# Substitutions in a minibinder against a Cenarchaeum SWIM zinc finger protein

Target sequence: MNSREERGQAIAQRKNQIHRIDNTNYQANSQSSNKQYDIISIEYGWTCSCPDHRFRHVCCKHIHAVEISRKMREAVQKTVTIR

Starting binder sequence: NEEDDEGEIDEEELQRFFRLLGRNGKKLSRRVRRLVRSGKDKELMRRYRRYLRRAIRIMEEDREEFDDPEDFEEDYKIAKELLKLLQ

A model of the two together, with the target as the first chain:
């Protein structure tokens, strides 16, 4: 697991760091400042307004966090439905 | 002085410039060096100076947002070097 993926997992597990606007539009709190970043779904993945993504066009820790948060949300919904 | 012109930045061109710096800094370096040697396009030189100042400011203020320190140092070194050439 690479550094960005590990940091994304940590962000997703912290309370109130990922804000869902809809299925294609999220915000993530910066872990080092008071900024919020926009994570938007596009045809071939996700974009993030953070500097790591803006400069490198990589799957930054914020995109990882959104993906993990979505999976956690789906898992909770499935558990409630089954019960 | 030149730093006060930041209010007239084309965001799409700025983003393309950032992407080039971060993904292909060697190509950007060659482009800037050609620009400096020719001296013919003063307006582009001014725009690139402005873009480099903005990039450096982001890197210095948001250093913790960059998750690959070796890539960060390489990009930062290139940005600082190119700004010197354009001054």

The target was a SWIM zinc finger family protein from an unclassified Cenarchaeum, or possibly one domain of it, and the binder was a helical miniprotein of 87 residues. The site on the target combined a hydrophobic patch at Pro51 and Phe55, a polar region around Ser30, Ser32 and Tyr37, and many basic residues: Arg4, Arg7, Lys35, Arg54, Arg56 and Lys61. The binder met it with helices 1, 3 and 4 and the loop after helix 3.

Every structure and binding effect described here was predicted by computation, not measured. Each round made one substitution in the incumbent, the best design up to that point.

## Round 1: I58L

I58L was predicted to be harmful. Ile58, in binder helix 3, had rested against target Pro51, whereas the leucine variant could not be placed reliably on the target. Because the two side chains share size and hydrophobicity, branching probably mattered. The starting design remained the incumbent.

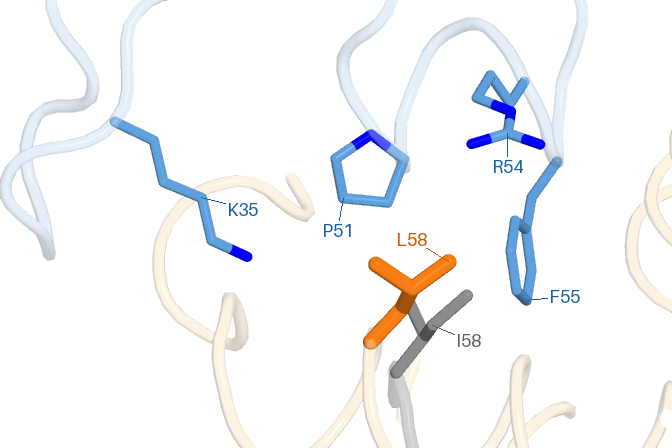
I58L is shown near target Lys35, Pro51, Arg54 and Phe55, with the old side chain gray, the new one orange and target residues blue. Dashes in these pictures mark polar contacts in a single prediction; the discussion ignores those that don't recur across predictions.

## Round 2: D67Q

The loop substitution D67Q was predicted to be harmless, but offered no gain and was not kept. Binder Asp67 had formed salt bridges with target Arg7 and Lys61 while lying near the like-charged Asp52. Glutamine instead hydrogen-bonded to target Arg7 and the Asn2 backbone. Elsewhere, binder Glu65 gained hydrogen bonds and Asp71 lost its salt bridge to target Arg56. New hydrogen bonds and reduced repulsion may have offset the lost ion pairs.

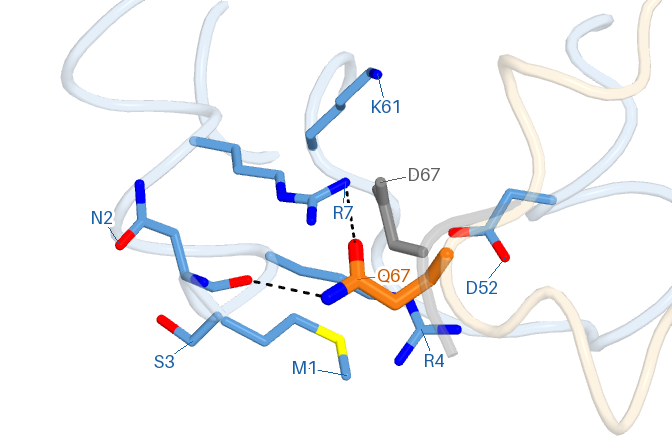
D67Q is shown with target residues including Asn2, Arg4, Arg7, Asp52 and Lys61.

## Round 3: F18G

F18G was predicted to be very harmful and was discarded. The ring of Phe18, in binder helix 1, had lain against target Arg54 and Phe55, and without it no dependable complex emerged. Glycine removed that packing surface and may also have loosened the helix.

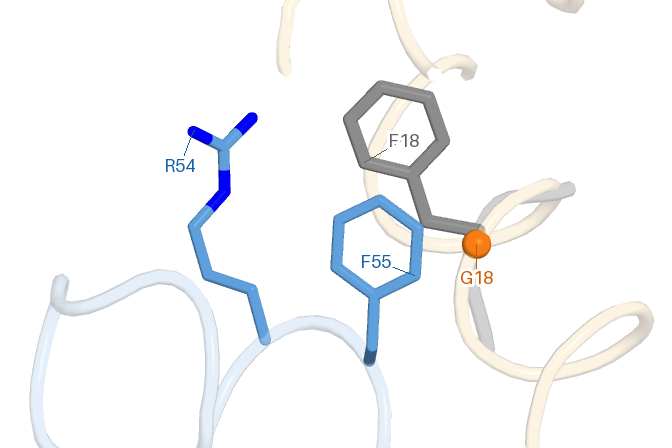
The F18G variant is laid onto the earlier pose beside target Arg54 and Phe55.

## Round 4: A55L

For A55L, the predicted effect was harmful, and alanine stayed. Both side chains touched target Phe55 from binder helix 3. Although the binder loop gained contacts, binder Met59 left Phe55, and Gly22 and Arg23 lost their hydrogen bonds to target Arg56. The larger leucine seemed to push its neighbors off the site.

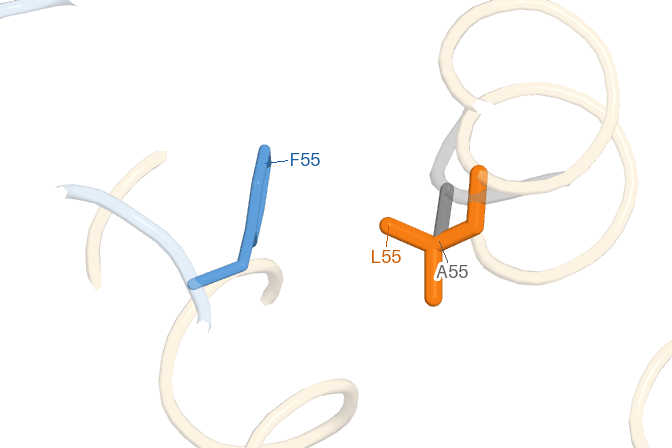
A55L is shown next to target Phe55.

## Round 5: E65I

E65I was computed to be severely harmful and was dropped. Glu65, at the end of binder helix 3, had hydrogen-bonded to target Ser30 and Ser32, paired with Lys61, and touched Tyr37 and Pro51. An isoleucine side chain offers neither charge nor hydrogen bonds, which probably explained why the variant had no well-defined placement.

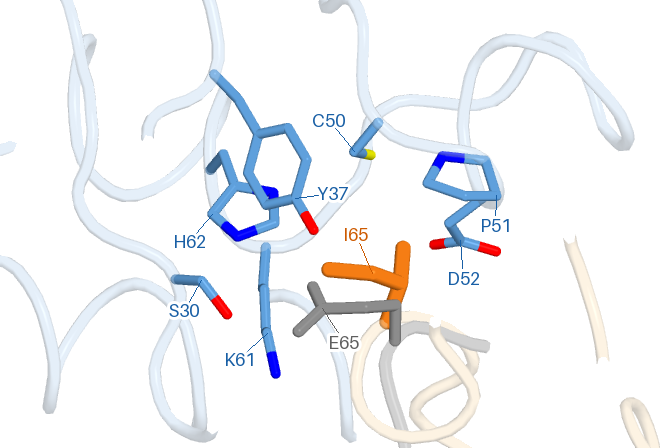
E65I is shown among target residues including Ser30, Tyr37, Pro51, Lys61 and His62.

## Round 6: F66V

F66V was predicted to be helpful, and the variant became the incumbent. In the binder loop, Phe66 had contacted target Pro51 and Phe55, whereas valine sat against Pro51 and Asp52. Binder Glu61 gained a salt bridge to target Lys35, and binder Asp62 a hydrogen bond to target Tyr37. Some packing against target Pro51 and Ser32 was lost. The smaller residue may have let helix 3 settle into better polar contacts.

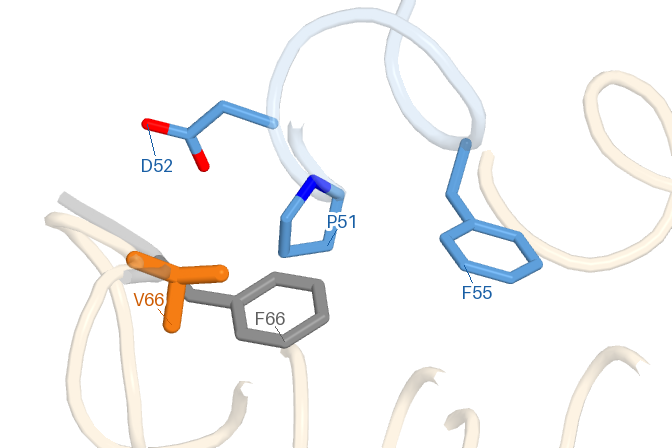
F66V is shown with target Pro51, Asp52 and Phe55.

## Round 7: D67G

D67G, made in the Val66 design, was predicted to be strongly harmful and was not retained. Binder Asp67 had by then formed salt bridges with target Arg4, Arg7 and Lys61, and glycine left the binding mode uncertain. Since glutamine had been tolerated earlier, the loss of all side-chain contacts or a more flexible loop was a likelier cause than charge alone.

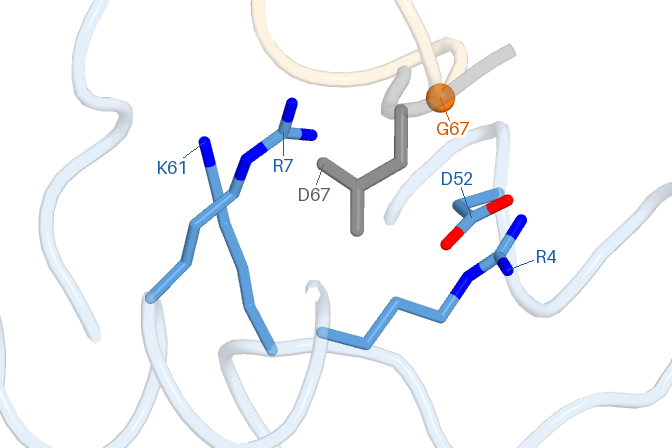
D67G is shown with target Arg4, Arg7, Asp52 and Lys61.

## Round 8: I58K

The prediction for I58K was harmful, so the incumbent stood. Binder Ile58 now leaned on target Phe55, but lysine only grazed that ring, and the binder sat differently on the target. Together with the leucine result, this suggested a preference for isoleucine's nonpolar, beta-branched shape.

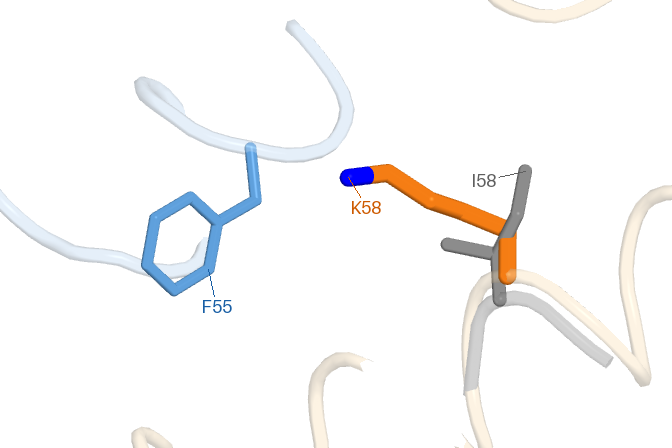
I58K is shown near target Phe55, with the old binder laid onto the new pose.

## Round 9: D71E

D71E was predicted to be helpful and was carried forward with F66V. Asp71, in binder helix 4, had met target Arg56 through packing and a backbone hydrogen bond. Glutamate kept both and added a salt bridge to the same arginine, although binder Asp68 lost its pairing with target Arg4. The extra methylene may have improved the fit against Arg56, but the round did not separate packing from charge pairing.

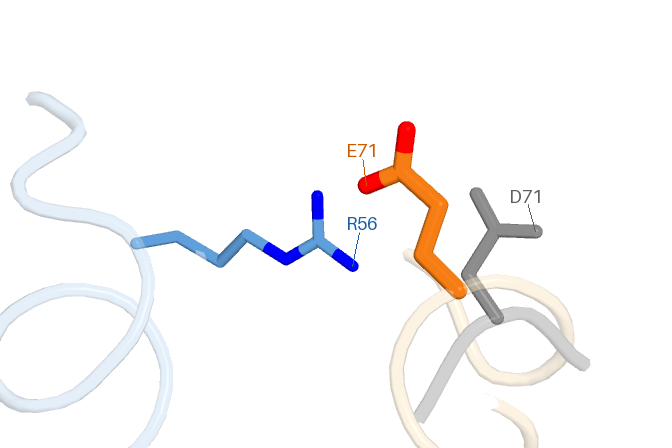
D71E is shown beside target Arg56.

## Round 10: G22F

G22F was modelled as very harmful and was set aside. Gly22, in binder helix 1, had made a backbone hydrogen bond to target Arg56. With phenylalanine, no credible arrangement of the two chains was found, probably because this close approach left no room for a ring.

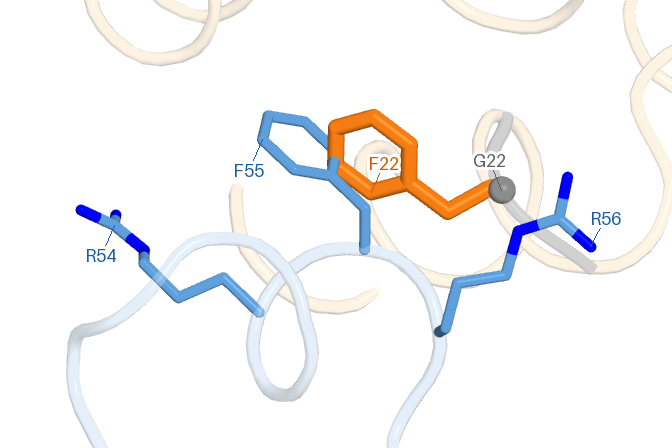
The G22F variant is overlaid on the earlier pose with target Arg54, Phe55 and Arg56.

## Round 11: E65F

E65F had a large harmful effect in the prediction, and glutamate stayed. In the incumbent, binder Glu65 hydrogen-bonded to target Ser30, Ser32, His62 and the backbone of Gln31 and Ser32, while still pairing with Lys61. The variant yielded no reliable complex, consistent with a bulky nonpolar ring being unable to satisfy this polar pocket.

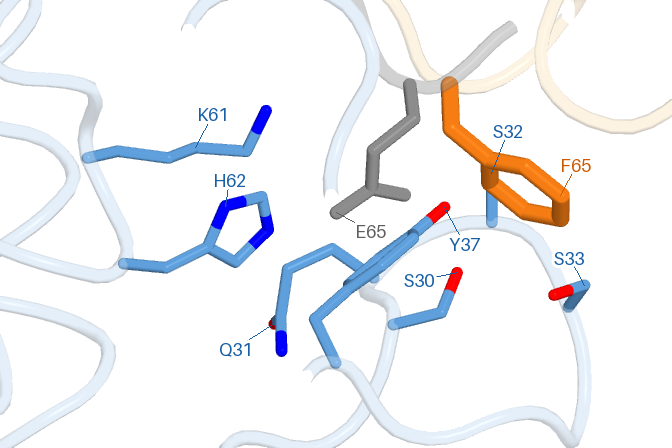
The E65F variant is laid onto the earlier pose near target Ser30, Gln31, Ser32, Tyr37, Lys61 and His62.

## Round 12: D75Y

D75Y was predicted to be helpful and joined F66V/D71E in the incumbent. Asp75, in binder helix 4, had formed a salt bridge with target Arg56. Tyrosine gave this up and packed against both Phe55 and Arg56. Binder Glu65 also gained packing with target Lys61, while binder Glu71 came near the like-charged target Asp52. Aromatic rings pack well with other rings and with arginine, which plausibly outweighed the lost ion pair.

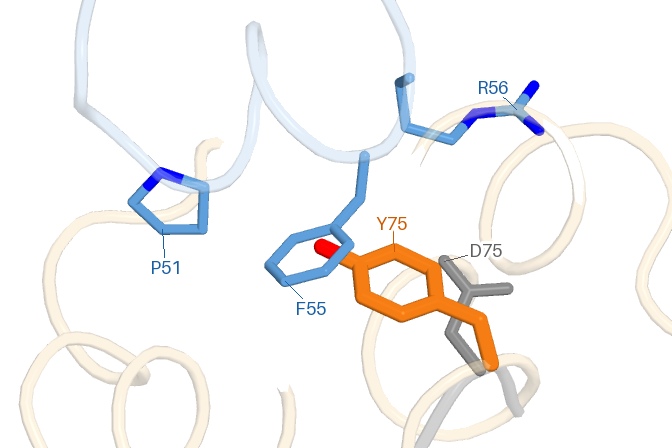
D75Y is shown with target Pro51, Phe55 and Arg56.

## Round 13: E71V

E71V was predicted to be harmless, with no advantage, so Glu71 was retained. Valine lost the salt bridges to target Arg4 and Arg56, and binder Asp67 also lost its bridge to Arg4. However, valine still packed against Arg56 and removed the charge near target Asp52. These effects apparently balanced, suggesting that an acid was dispensable here, at least with binder Tyr75 present.

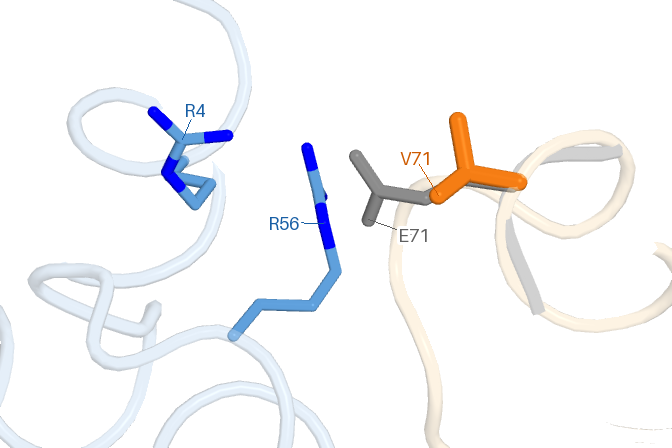
E71V is shown with target Arg4 and Arg56.

## Round 14: G22A

G22A was computed to be highly harmful and was rejected. Binder Gly22 had been hydrogen-bonded through its backbone to target Arg56, but the alanine variant could not be positioned with confidence. Alanine normally suits a helix, so the likely explanation was that even a methyl group crowded the target.

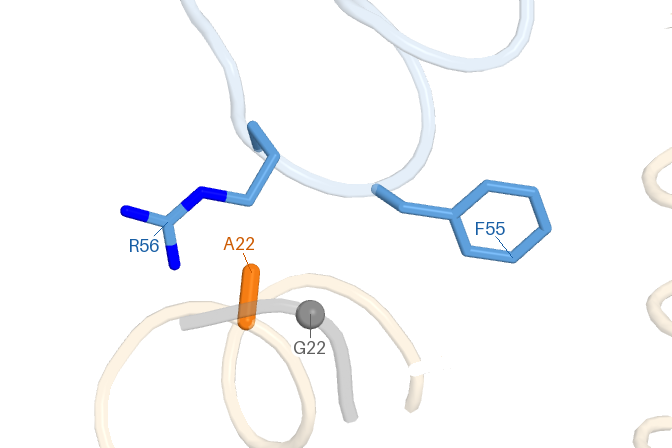
The G22A variant is overlaid on the earlier pose beside target Phe55 and Arg56.

## Round 15: Q15I

Q15I was predicted to be very harmful, leaving the incumbent unchanged. Gln15, in binder helix 1, had hydrogen-bonded to target Arg54, and no trustworthy complex was obtained without it. An isoleucine side chain cannot accept that bond, although this contact alone did not readily explain so large an effect.

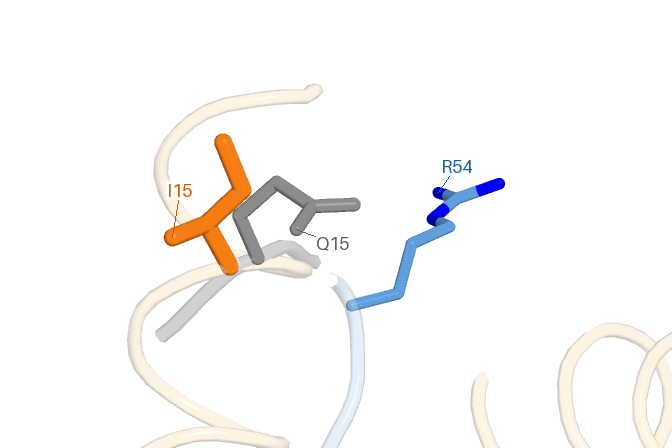
The Q15I variant is laid onto the earlier pose next to target Arg54.

## Round 16: R19D

The charge reversal R19D came out as harmless in the prediction, but was no improvement and was not adopted. Arg19, in binder helix 1, had packed against and hydrogen-bonded to target His57. Aspartate only brushed target Arg54, Phe55 and His57, and binder Arg23 lost its hydrogen bond to the target Arg56 backbone. Those contacts appeared to contribute little.

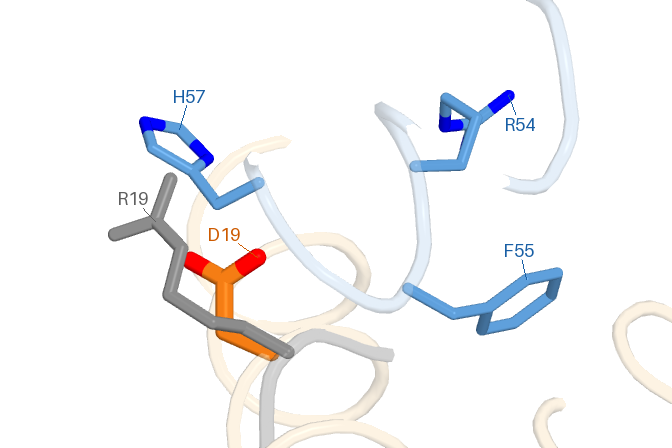
R19D is shown with target Arg54, Phe55 and His57.

## Round 17: E61W

E61W was predicted to be severely harmful and was discarded. Glu61, in binder helix 3, had held the salt bridge to target Lys35 that appeared with F66V. Tryptophan left the binder without a convincing position on the target, which could have reflected the lost charge, the added bulk or both.

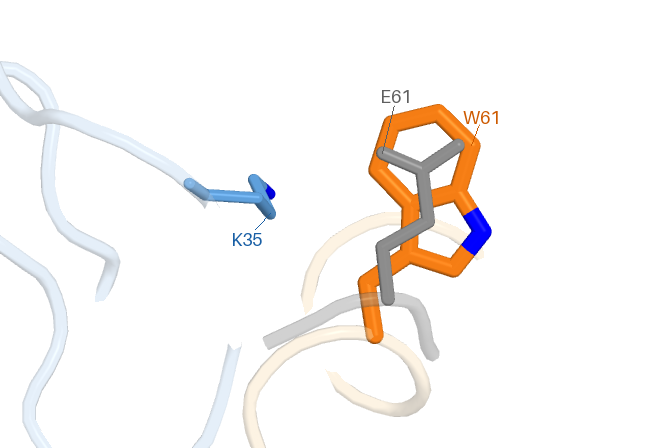
E61W is shown beside target Lys35.

## Round 18: E65K

For E65K, the computed effect was very harmful, and the incumbent was kept. Binder Glu65 had linked target Ser30, Ser32, Lys61 and His62, whereas the lysine variant had no dependable binding mode. Like isoleucine and phenylalanine, lysine could not replace the carboxylate as a hydrogen-bond acceptor, and it probably also repelled target Lys61.

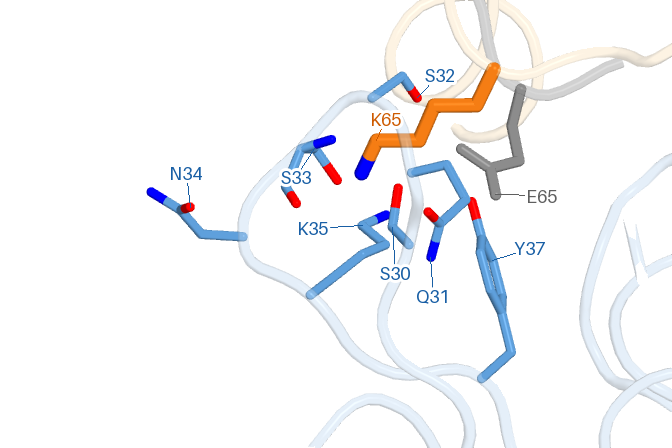
The E65K variant is overlaid on the earlier pose near target Ser30 through Lys35 and Tyr37.

## Round 19: R23H

R23H was predicted to be harmless and, bringing no benefit, was not carried forward. From binder helix 1, histidine reproduced both arginine's packing against target Arg56 and its hydrogen bond to that residue's backbone. The position therefore seemed not to need arginine's length or full positive charge.

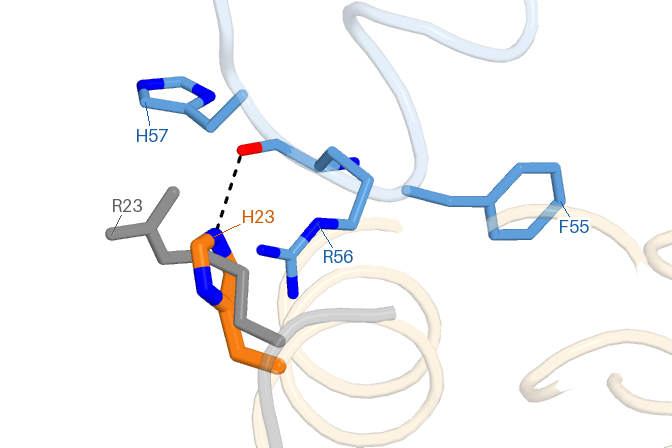
R23H is shown with target Phe55, Arg56 and His57.

## The final design: F66V/D71E/D75Y

The best design overall carried F66V/D71E/D75Y. It was predicted to bind far better than the starting design, and its interface was modelled with confidence.

Final binder sequence: NEEDDEGEIDEEELQRFFRLLGRNGKKLSRRVRRLVRSGKDKELMRRYRRYLRRAIRIMEEDREEVDDPEEFEEYYKIAKELLKLLQ

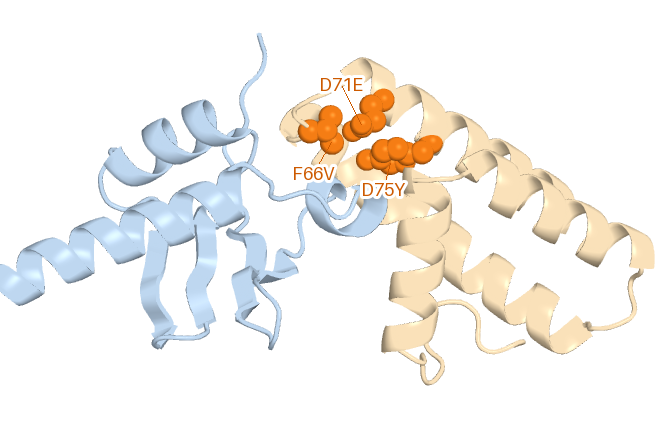
The whole final complex is shown with the target pale blue, the binder pale orange and the F66V/D71E/D75Y side chains as orange spheres.

## What the predictions favored

Around target Pro51 and Phe55, the predictions favored closely fitted hydrophobic residues on the binder: aromatic Phe18, small Ala55, and beta-branched Ile58 and Val66. Tyr75 extended this packing across target Phe55 and Arg56, while the close approach to Arg56 called for glycine at binder position 22.

On the polar side, they favored binder Glu65 in the pocket formed by target Ser30, Ser32, Lys61 and His62, binder Glu61 opposite target Lys35, and binder Gln15 opposite target Arg54. Binder position 67 accepted aspartate or glutamine, both able to reach target Arg7. At position 71, glutamate outperformed aspartate and valine later matched glutamate. Positions 19 and 23 tolerated the substitutions tried.

The binder changes that the predictions argued against were added bulk at positions 22 and 55, glycine at 18 or 67, leucine or lysine at 58, hydrophobic replacements at 15, 61 or 65, and a positive charge at 65.